Substitutions in an antibody Fv modelled against a Bacteroides Hpt domain-containing protein

The target was an Hpt domain-containing protein from Bacteroides, with the sequence: MKEKLQTVGVKYDEVLKRFMGKEDFYLRMLKKFLDDKNYEGLKAAVAEKRWTDAFTFAHTVKGLCGNLGLDGILEYVAPLTDEVRSEPYDEEKIMDYMEQVARMYEETREVILSL

The starting Fv, numbered sequentially along each chain, was: VH: EVQLVESGGGLIQPGGSLRLSCAASGLQEEDSLMSWVRQAPGKGLEWVSVIKDDEDYTYADSVKGRFTISRDNSKNTLYLQMNSLRAEDTAVYYCARHDSDDQSWGQGTLVTVSS VL: DIQMTQSPSSLSASVGDRVTITCQASQDFLFIINWYQQKPGKAPKLLIYDDDKKATGVPSRFSGSGSGTDFTFTISSLQPEDIATYYCQQFAFKDWTFGQGTRLEIK

Predicted starting complex, target first:
Amino acid sequence: MKEKLQTVGVKYDEVLKRFMGKEDFYLRMLKKFLDDKNYEGLKAAVAEKRWTDAFTFAHTVKGLCGNLGLDGILEYVAPLTDEVRSEPYDEEKIMDYMEQVARMYEETREVILSL
Amino acid sequence: EVQLVESGGGLIQPGGSLRLSCAASGLQEEDSLMSWVRQAPGKGLEWVSVIKDDEDYTYADSVKGRFTISRDNSKNTLYLQMNSLRAEDTAVYYCARHDSDDQSWGQGTLVTVSS
Amino acid sequence: DIQMTQSPSSLSASVGDRVTITCQASQDFLFIINWYQQKPGKAPKLLIYDDDKKATGVPSRFSGSGSGTDFTFTISSLQPEDIATYYCQQFAFKDWTFGQGTRLEIK
């Protein structure tokens, strides 16, 4: 569990303190993250250039990743959140960050599902 | 089956101190969580504190700085040291043990804080 | 502490009715929810854990569902012995907060 999660940027020992040292709590929350609708909402909002919605979804995904220690995703969703916060929108940067978020999300998903 | 028995409740004046004990029987998981939950007369349930071990524990805001949870696994006993007691701490205090798919609860011990 | 708001605070229903109680968290976060039944003078009894799993010996008429910040507890066909107060609780992080409770009575 620890070694696999570190491959996607999780600082395992640090994050586990937030879960009373209980690996089963952390794993349960990682699986709830994969079922959370905000990532799919973010993808759709960015693809449709709905920037106000994209900010709402990105901000929520950023918060979830921060709390779960998903630093691989957080590295890209944090600057994406900043780019979609307000006008003017740099669509080229937004699309670049969204691509990196999607890549890290899928890598992280595959790791979580292998646990 | 796990059985839990609380003791140490009673009548105490405001500003006083009490120590509650919860003796556990049956098979014990070293990673199990134990908690104190209180219920004021005619009111709802309020969580007080949760502990796994000396490194992993937490308190409700209402009791931080006044109450101390501790656990002695050699004696299978959970403790709650209650200091600077207030009238609003008057309640039945339950201990509970949290296993993966079940819980055990004691019958409760009454603490009355009154002049 | 995270706040858990239950609705309704009290409820009156007939034997055989479908009963629904909701629990809402104060923050947009990921939660694991337990549901409890408490009869007067007794310790709480766990009915539903991990959002939707029944504890040992819990009748099939009890169920849980929900996601995000909104969770639902259902009794599919109310029985006379279901008179009690029902509580939700979140327990995934360091905060183990209960809802205010829902007192259930039979008409």
């Amino acid at each position: 569990m620890k070694e696999k999660l570190q491959t996607v940027g999780v600082k395992y020992d640090e994050v586990l303190k937030r879960f009373m040292g209980k690996e089963d709590f952390y794993l349960r929350m990682l699986k709830k993250f994969l079922d959370d609708k905000n990532y799919e909402g973010l993808k759709a909002a960015v693809a449709e250039k709905r920037w106000t919605d994209a900010f709402t979804f990105a901000h929520t995904v950023k918060g979830l990743c921060g709390n779960l220690g998903l630093d691989g995703i957080l590295e890209y969703v944090a600057p994406l959140t900043d780019e979609v916060r307000s006008e003017p929108y740099d669509e080229e940067k937004i699309m670049d960050y969204m691509e990196q978020v999607a890549r890290m999300y899928e890598e992280t998903r595959e790791v979580i599902l292998s646990l | 089956e796990v059985q839990l028995v609380e003791s140490g409740g009673g009548l105490i004046q405001p500003g006083g101190s009490l120590r509650l004990s919860c003796a556990a029987s049956g098979l014990q998981e070293e990673d199990s969580l134990m908690s104190w939950v209180r219920q004021a007369p005619g009111k709802g349930l309020e969580w007080v504190s949760v502990i796994k071990d000396d490194e992993d524990y937490t308190y409700a805001d209402s009791v931080k700085g006044r109450f101390t949870i501790s656990r002695d696994n050699s004696k299978n006993t959970l403790y709650l040291q209650m200091n600077s007691l207030r009238a609003e701490d008057t309640a039945v205090y339950y201990c509970a043990r949290h296993d993966s798919d079940d819980q055990s609860w004691g019958q409760g011990t009454l603490v009355t804080v009154s002049s | 502490d995270i706040q858990m708001t239950q609705s309704p605070s009290s409820l009156s229903a007939s034997v055989g009715d479908r009963v629904t109680i909701t629990c809402q968290a104060s923050q947009d976060f990921l939660f694991i929810i337990n549901w409890y039944q408490q009869k007067p003078g007794k310790a709480p009894k766990l009915l539903i854990y991990d959002d939707d799993k029944k504890a040992t010996g819990v009748p099939s008429r009890f169920s849980g569902s929900g996601s995000g910040t909104d969770f639902t507890f259902t009794i599919s066909s109310l029985q006379p012995e279901d008179i009690a107060t029902y509580y939700c609780q979140q327990f995934a992080f360091k905060d183990w907060t209960f809802g205010q409770g829902t007192r259930l009575e039979i008409k």

All structures and binding outcomes were computed, with no experimental measurements behind them.

The first mutant was VH D56->E + VL F29->W. VH D56 had rested on target M20, and VL F29 on target N67. The predicted grip on the target was looser than before. VH E56 still met M20 and VL W29 lay against target L64, while VH V50 lost M20. The larger side chains may have traded contacts more than they added them.

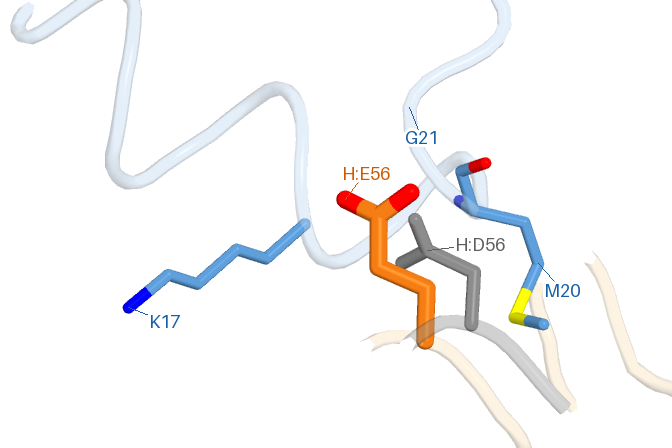
VH D56->E near target K17, M20 and G21, with the old side chain gray, the new one orange and target residues blue. Only one of the repeated predictions is pictured each time, with dashes for its possible hydrogen bonds; the discussion ignores those that don't recur across predictions.

In VH L33->H + VH D56->M + VL F93->P, the original residues had touched target K22, M20 and a patch of R18, F19, M29 and N67, respectively. The modelled interface bound worse. VH H33 hydrogen-bonded to the M20 backbone and VH M56 reached target G21, but VL P93 kept only F19. VH D31 and VH K52 both lost K22, and these losses probably outweighed the gains.

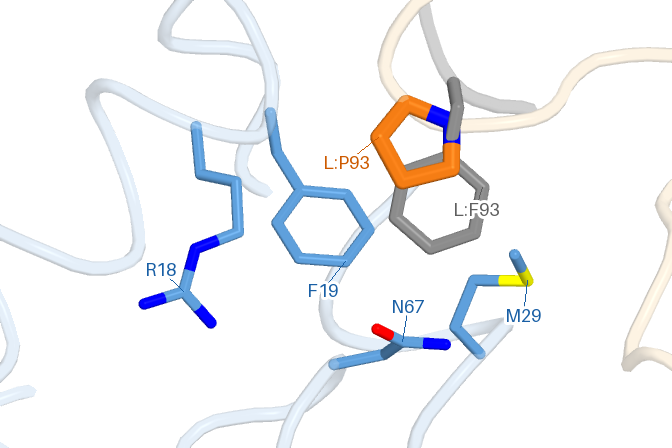
VL F93->P near target R18, F19, M29 and N67.

VH D56->G + VL F31->D + VL D50->Y replaced a contact with target M20, a backbone hydrogen bond to target K32 and a salt bridge to target R28, respectively. The combination was predicted to be detrimental to binding. In a shifted pose, VL D31 kept the backbone bond, VL Y50 lay against target D24, F25 and R28, and VL D52 took over the salt bridge. VH G56 had no steady contact, and the VH hold on target K22 weakened, possibly explaining the decline.

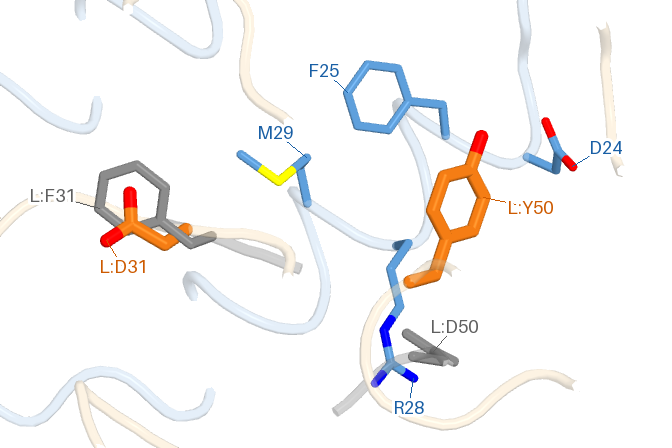
VL D50->Y and VL F31->D near target D24, F25, R28 and M29.

The next mutant was VH D56->Q + VL D28->Y + VL F29->Y. VH D56 had touched target M20, VL D28 had grazed target T60, and VL F29 had touched target N67. With these introduced, predicted binding improved, and the mutant became the parent sequence. VL Y28, in CDR-L1, hydrogen-bonded to target D36 and N38 and packed against T60 and L64, a site suited to a ring with a polar tip. VH Q56 added target G21, and VL Y29 stayed on N67. VL Y28 was the likeliest contributor, although it was not tested alone.

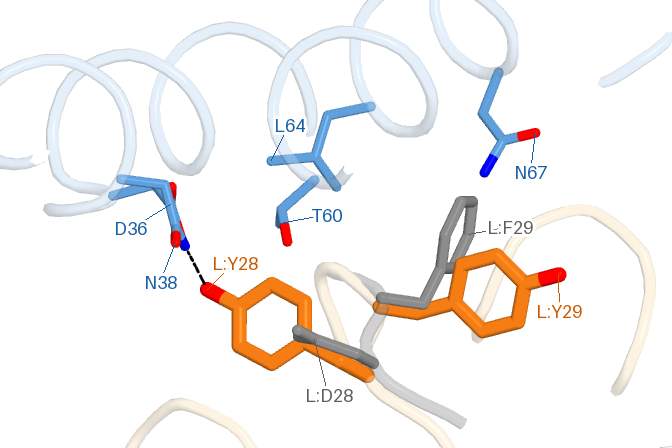
VL D28->Y and VL F29->Y near target D36, N38, T60, L64 and N67.

VH L33->H + VL F93->P altered a leucine that lay on target K22 and a phenylalanine that now only brushed target N67. The computed verdict was strongly unfavorable. VH H33 again bonded to the target M20 backbone, and VL P93 met target R18 and F19. As in the earlier mutant with this pair, VH D31 and VH K52 lost K22, suggesting a disturbed fit around that target loop.

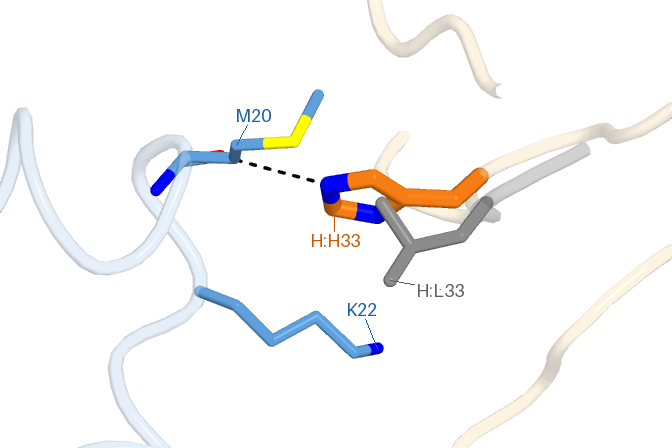
VH L33->H near target M20 and K22.

Before VH K52->T + VL F91->E, the lysine had hydrogen-bonded to the target G21 backbone and packed on target K22, while the phenylalanine had skimmed target F25. The mutant's predicted grip was looser. VL E91 met F25 and formed a salt bridge with target R28, but VH T52 touched only target M20. Threonine was probably too short to reach the loop backbone as lysine had.

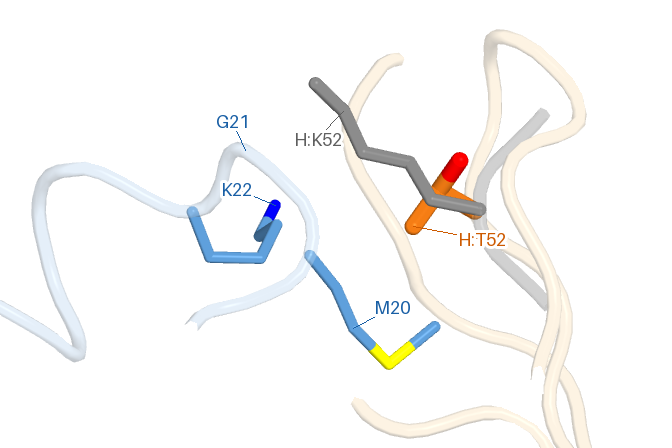
VH K52->T near target M20, G21 and K22.

VH D31->K + VH Q56->M + VL Y28->D involved a backbone bond to target K22, contacts with target M20 and G21, and the tyrosine's site at target D36, N38, T60 and L64. The interface was predicted to bind far worse. VH M56 preserved its contacts, but VH K31 held none steadily, and VL D28 gave up the site and sat close to the like-charged D36. Lost packing and charge repulsion were both plausible causes.

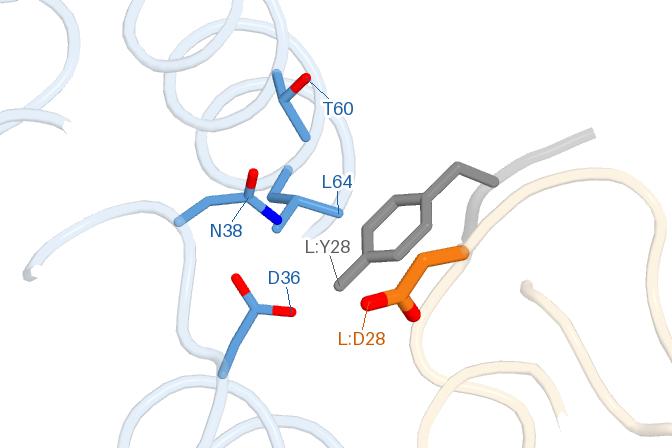
VL Y28->D near target D36, N38, T60 and L64.

In VH D54->K + VL L30->G, the aspartate had made no lasting contact, whereas the leucine had nestled against target K32, F33, D36 and L64. The pair was predicted to be highly detrimental. VH K54 also stayed clear of the target, and VL G30 only grazed target M29, K32 and L64. Hydrogen bonds from VH K52 to target G21 and VL Y28 to target N38 disappeared. Nothing evidently replaced the leucine's packing in this mutant, though the added positive charge may also have mattered.

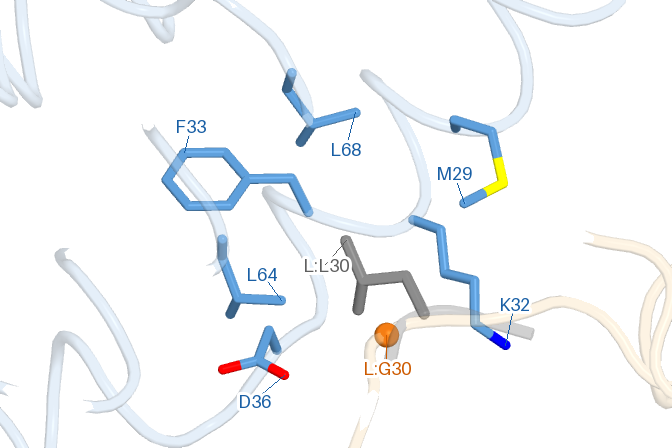
VL L30->G near target M29, K32, F33, D36, L64 and L68.

VH Q56->M + VL F91->E changed residues that had touched target M20 and G21 and, lightly, target F25. The predicted result was impaired binding. VH M56 kept both neighbors, and VL E91 lay on F25 without a salt bridge. A carboxylate with no partner beside an aromatic ring may have been costly.

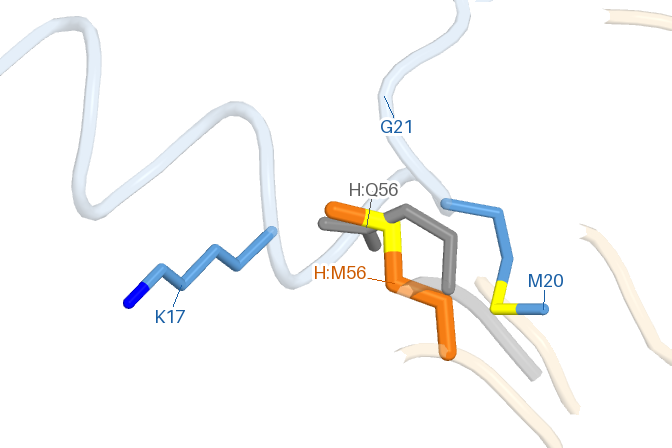
VH Q56->M near target K17, M20 and G21.

For VH L33->I + VL D51->S + VL F93->Y, the parent sequence had offered packing on target K22, a salt bridge to target K32 and a glancing contact with target N67, respectively. The modelled verdict was very unfavorable. VH I33 added target M20, but VL Y93 remained marginal and VL S51 had no stable contact. VL F31 also lost its backbone bond to K32, so release of that lysine probably contributed.

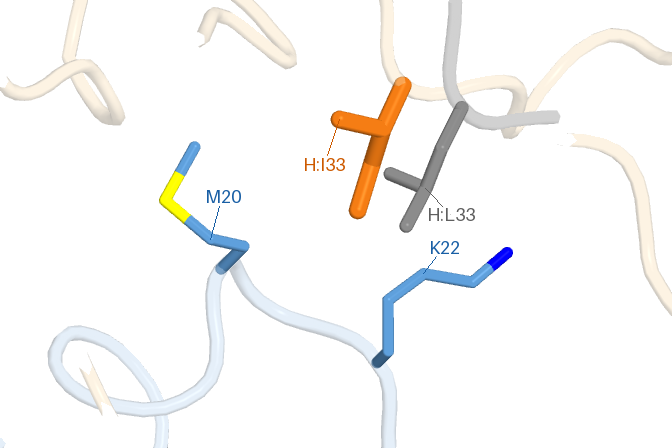
VH L33->I near target M20 and K22.

VH D31->T + VL L30->R replaced the aspartate whose backbone bonded to target K22 and the leucine set against target K32, F33, D36 and L64. The predicted grip was much looser. The complex could not be placed reliably, so new contacts could not be assigned. A long, charged arginine might have fitted poorly on that partly hydrophobic patch.

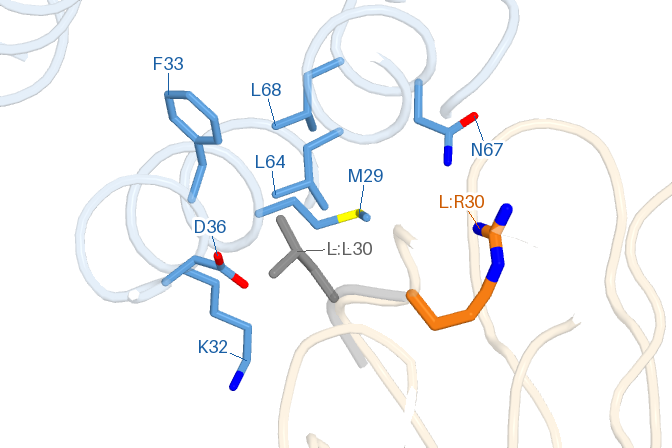
VL L30->R near target M29, K32, F33, D36, L64, N67 and L68.

In VH D31->E + VH V50->M + VL Y28->N, the old residues had engaged target K22, M20 and the site around D36 and N38, respectively. The computed interface bound far worse. VH E31 and VH M50 kept their predecessors' contacts, but VL N28 touched only target T60. Asparagine carries no charge, which suggested that losing tyrosine's reach and ring was costly even without repulsion.

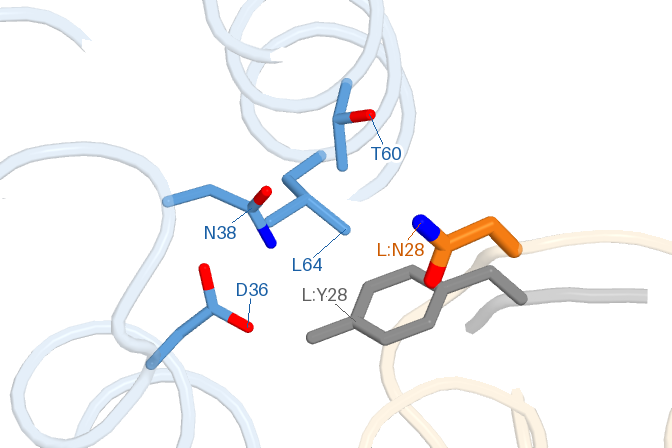
VL Y28->N near target D36, N38, T60 and L64.

VL L30->G + VL F93->P removed the leucine from target K32, F33, D36 and L64 and the phenylalanine from the edge of target N67. The pair was predicted to be beneficial, and it was carried forward as the parent sequence. VL G30 made little contact, but VL Y29 now hydrogen-bonded to the target M29 backbone and occupied much of the leucine's former site. In CDR-L3, VL P93 packed against target F19, M20, K22 and F25, while VH K52 moved its hydrogen bond to the M20 backbone. Glycine may have let CDR-L1 rearrange as proline settled into a largely nonpolar patch. Each substitution had fared poorly with other partners, so the gain appeared to depend on context.

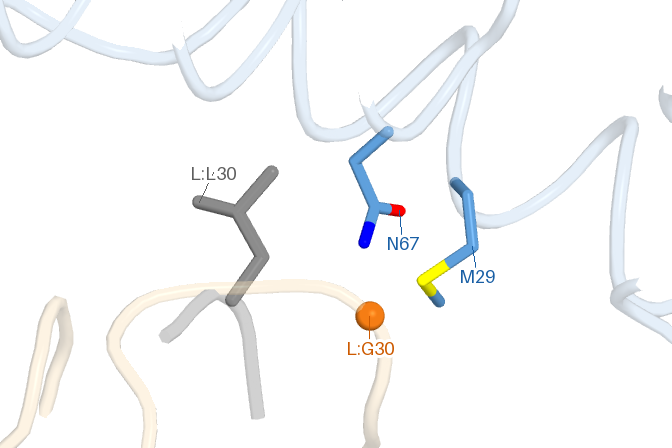
VL L30->G near target M29 and N67, with the old binder laid onto the new pose.

Before VL G30->S + VL D51->V + VL P93->Q, the glycine had brushed target F25 and M29, the aspartate had paired with target K32, and the proline had filled the F19 patch. These substitutions impaired predicted binding. The pose moved, VL S30 and VL Q93 only skimmed the target, and VL V51 had no steady contact. Loss of the salt bridge, the proline's packing and the VH bonds to the target M20 and G21 backbone could each have contributed.

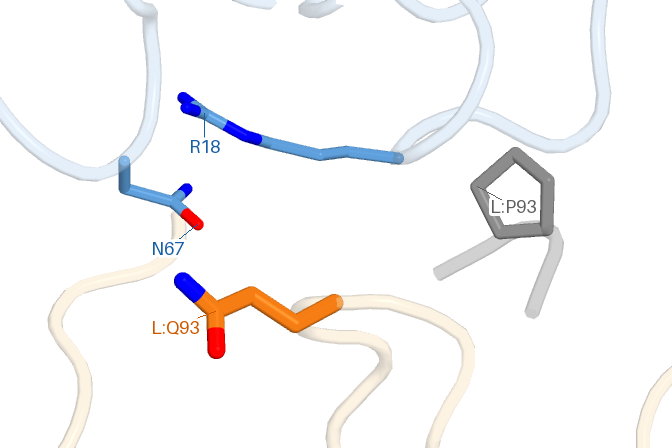
VL P93->Q near target R18 and N67, with the old binder laid onto the new pose.

VH Q56->M + VL F91->E was then applied to this parent sequence, in which the glutamine touched target M20 and hydrogen-bonded to the G21 backbone, and the phenylalanine packed on target F25. The predicted verdict was strongly unfavorable. Both replacements kept the packing, but a methionine side chain could not supply the hydrogen bond. The VH D31 salt bridge to target K22 and the VL Y28 bond to target D36 also vanished, suggesting a wider loosening.

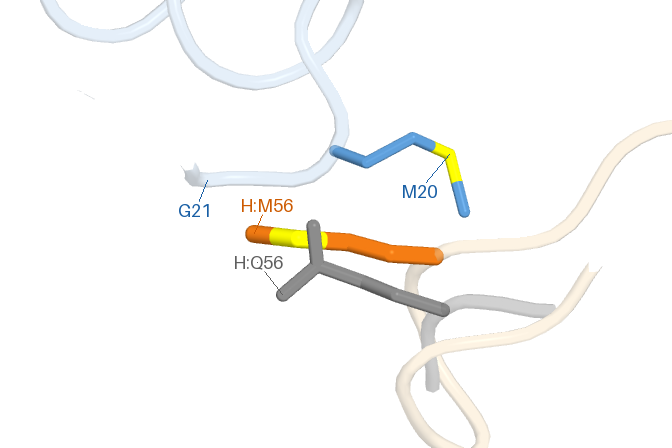
VH Q56->M near target M20 and G21.

In VL I32->V + VL P93->S, the isoleucine had lain on target F25 and the proline on target F19, M20, K22 and F25. The modelled grip was far looser. VL V32 met target K32 instead, and VL S93 touched target R18 and F19 and hydrogen-bonded to N67. Both positions had left F25, and the VH bonds to the M20 and G21 backbone were lost, which new bonds to N67 apparently did not offset.

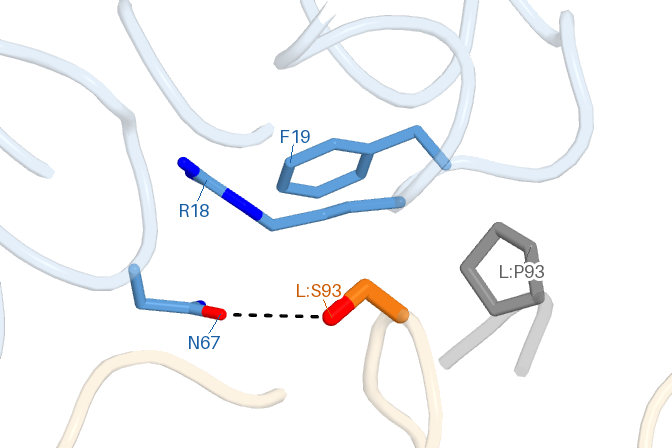
VL P93->S near target R18, F19 and N67, with the old binder laid onto the new pose.

VL I32->L + VL F91->E changed two residues that both packed on target F25. The interface was predicted to bind far worse. Both kept F25, and VL L32 added target M29 and K32, so the local contacts did not explain the result. The cost may have arisen farther away, where VL Y28 lost its bonds to target D36 and N38 and VH K52 its bond to target M20.

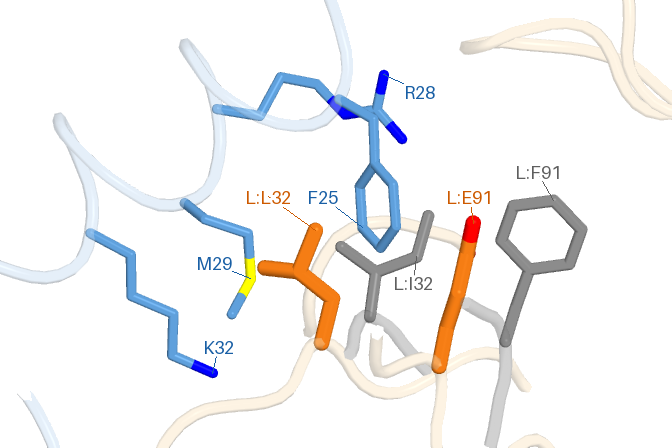
VL I32->L and VL F91->E near target F25, R28, M29 and K32.

The best design carried VH D56->Q + VL D28->Y + VL F29->Y + VL L30->G + VL F93->P. It was predicted to bind far better than the starting Fv, with moderate confidence in its interface. Its sequence was: VH: EVQLVESGGGLIQPGGSLRLSCAASGLQEEDSLMSWVRQAPGKGLEWVSVIKDDEQYTYADSVKGRFTISRDNSKNTLYLQMNSLRAEDTAVYYCARHDSDDQSWGQGTLVTVSS VL: DIQMTQSPSSLSASVGDRVTITCQASQYYGFIINWYQQKPGKAPKLLIYDDDKKATGVPSRFSGSGSGTDFTFTISSLQPEDIATYYCQQFAPKDWTFGQGTRLEIK

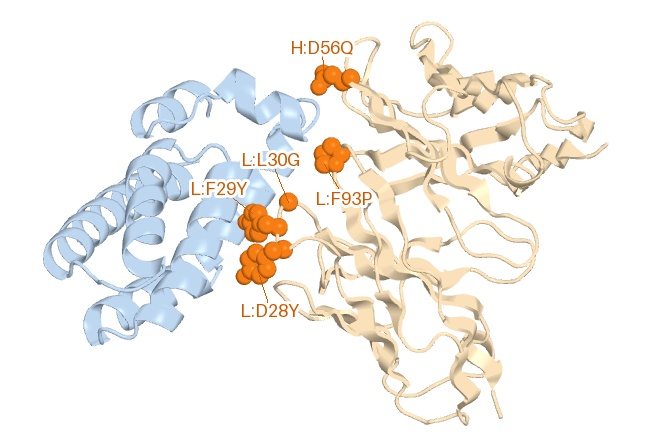
The final complex, with the target pale blue, the binder pale orange and side chains that differ from the start as orange spheres.

On the target's helices, the predictions favored tyrosine at VL 28, reaching D36 and N38 while covering T60 and L64, and tyrosine at VL 29, packed among M29, K32, F33, L64 and L68. They favored glycine at VL 30 together with proline at VL 93, and nonpolar cover for target F25 from VL I32, VL F91 and VL P93. Along the target loop from M20 to K22, they favored VH K52 and VH Q56 as hydrogen-bond donors to the backbone, with VH L33 packing on K22. Aspartates at VH 31 and VL 51 complemented target K22 and K32.

The predictions argued against short polar residues at VL 28, glutamate at VL 91, methionine at VH 56, histidine at VH 33 and removal of either lysine's acidic partner. Because every mutant combined substitutions, these preferences remained inferences, best judged by whether a change preserved the modelled contacts across the whole interface.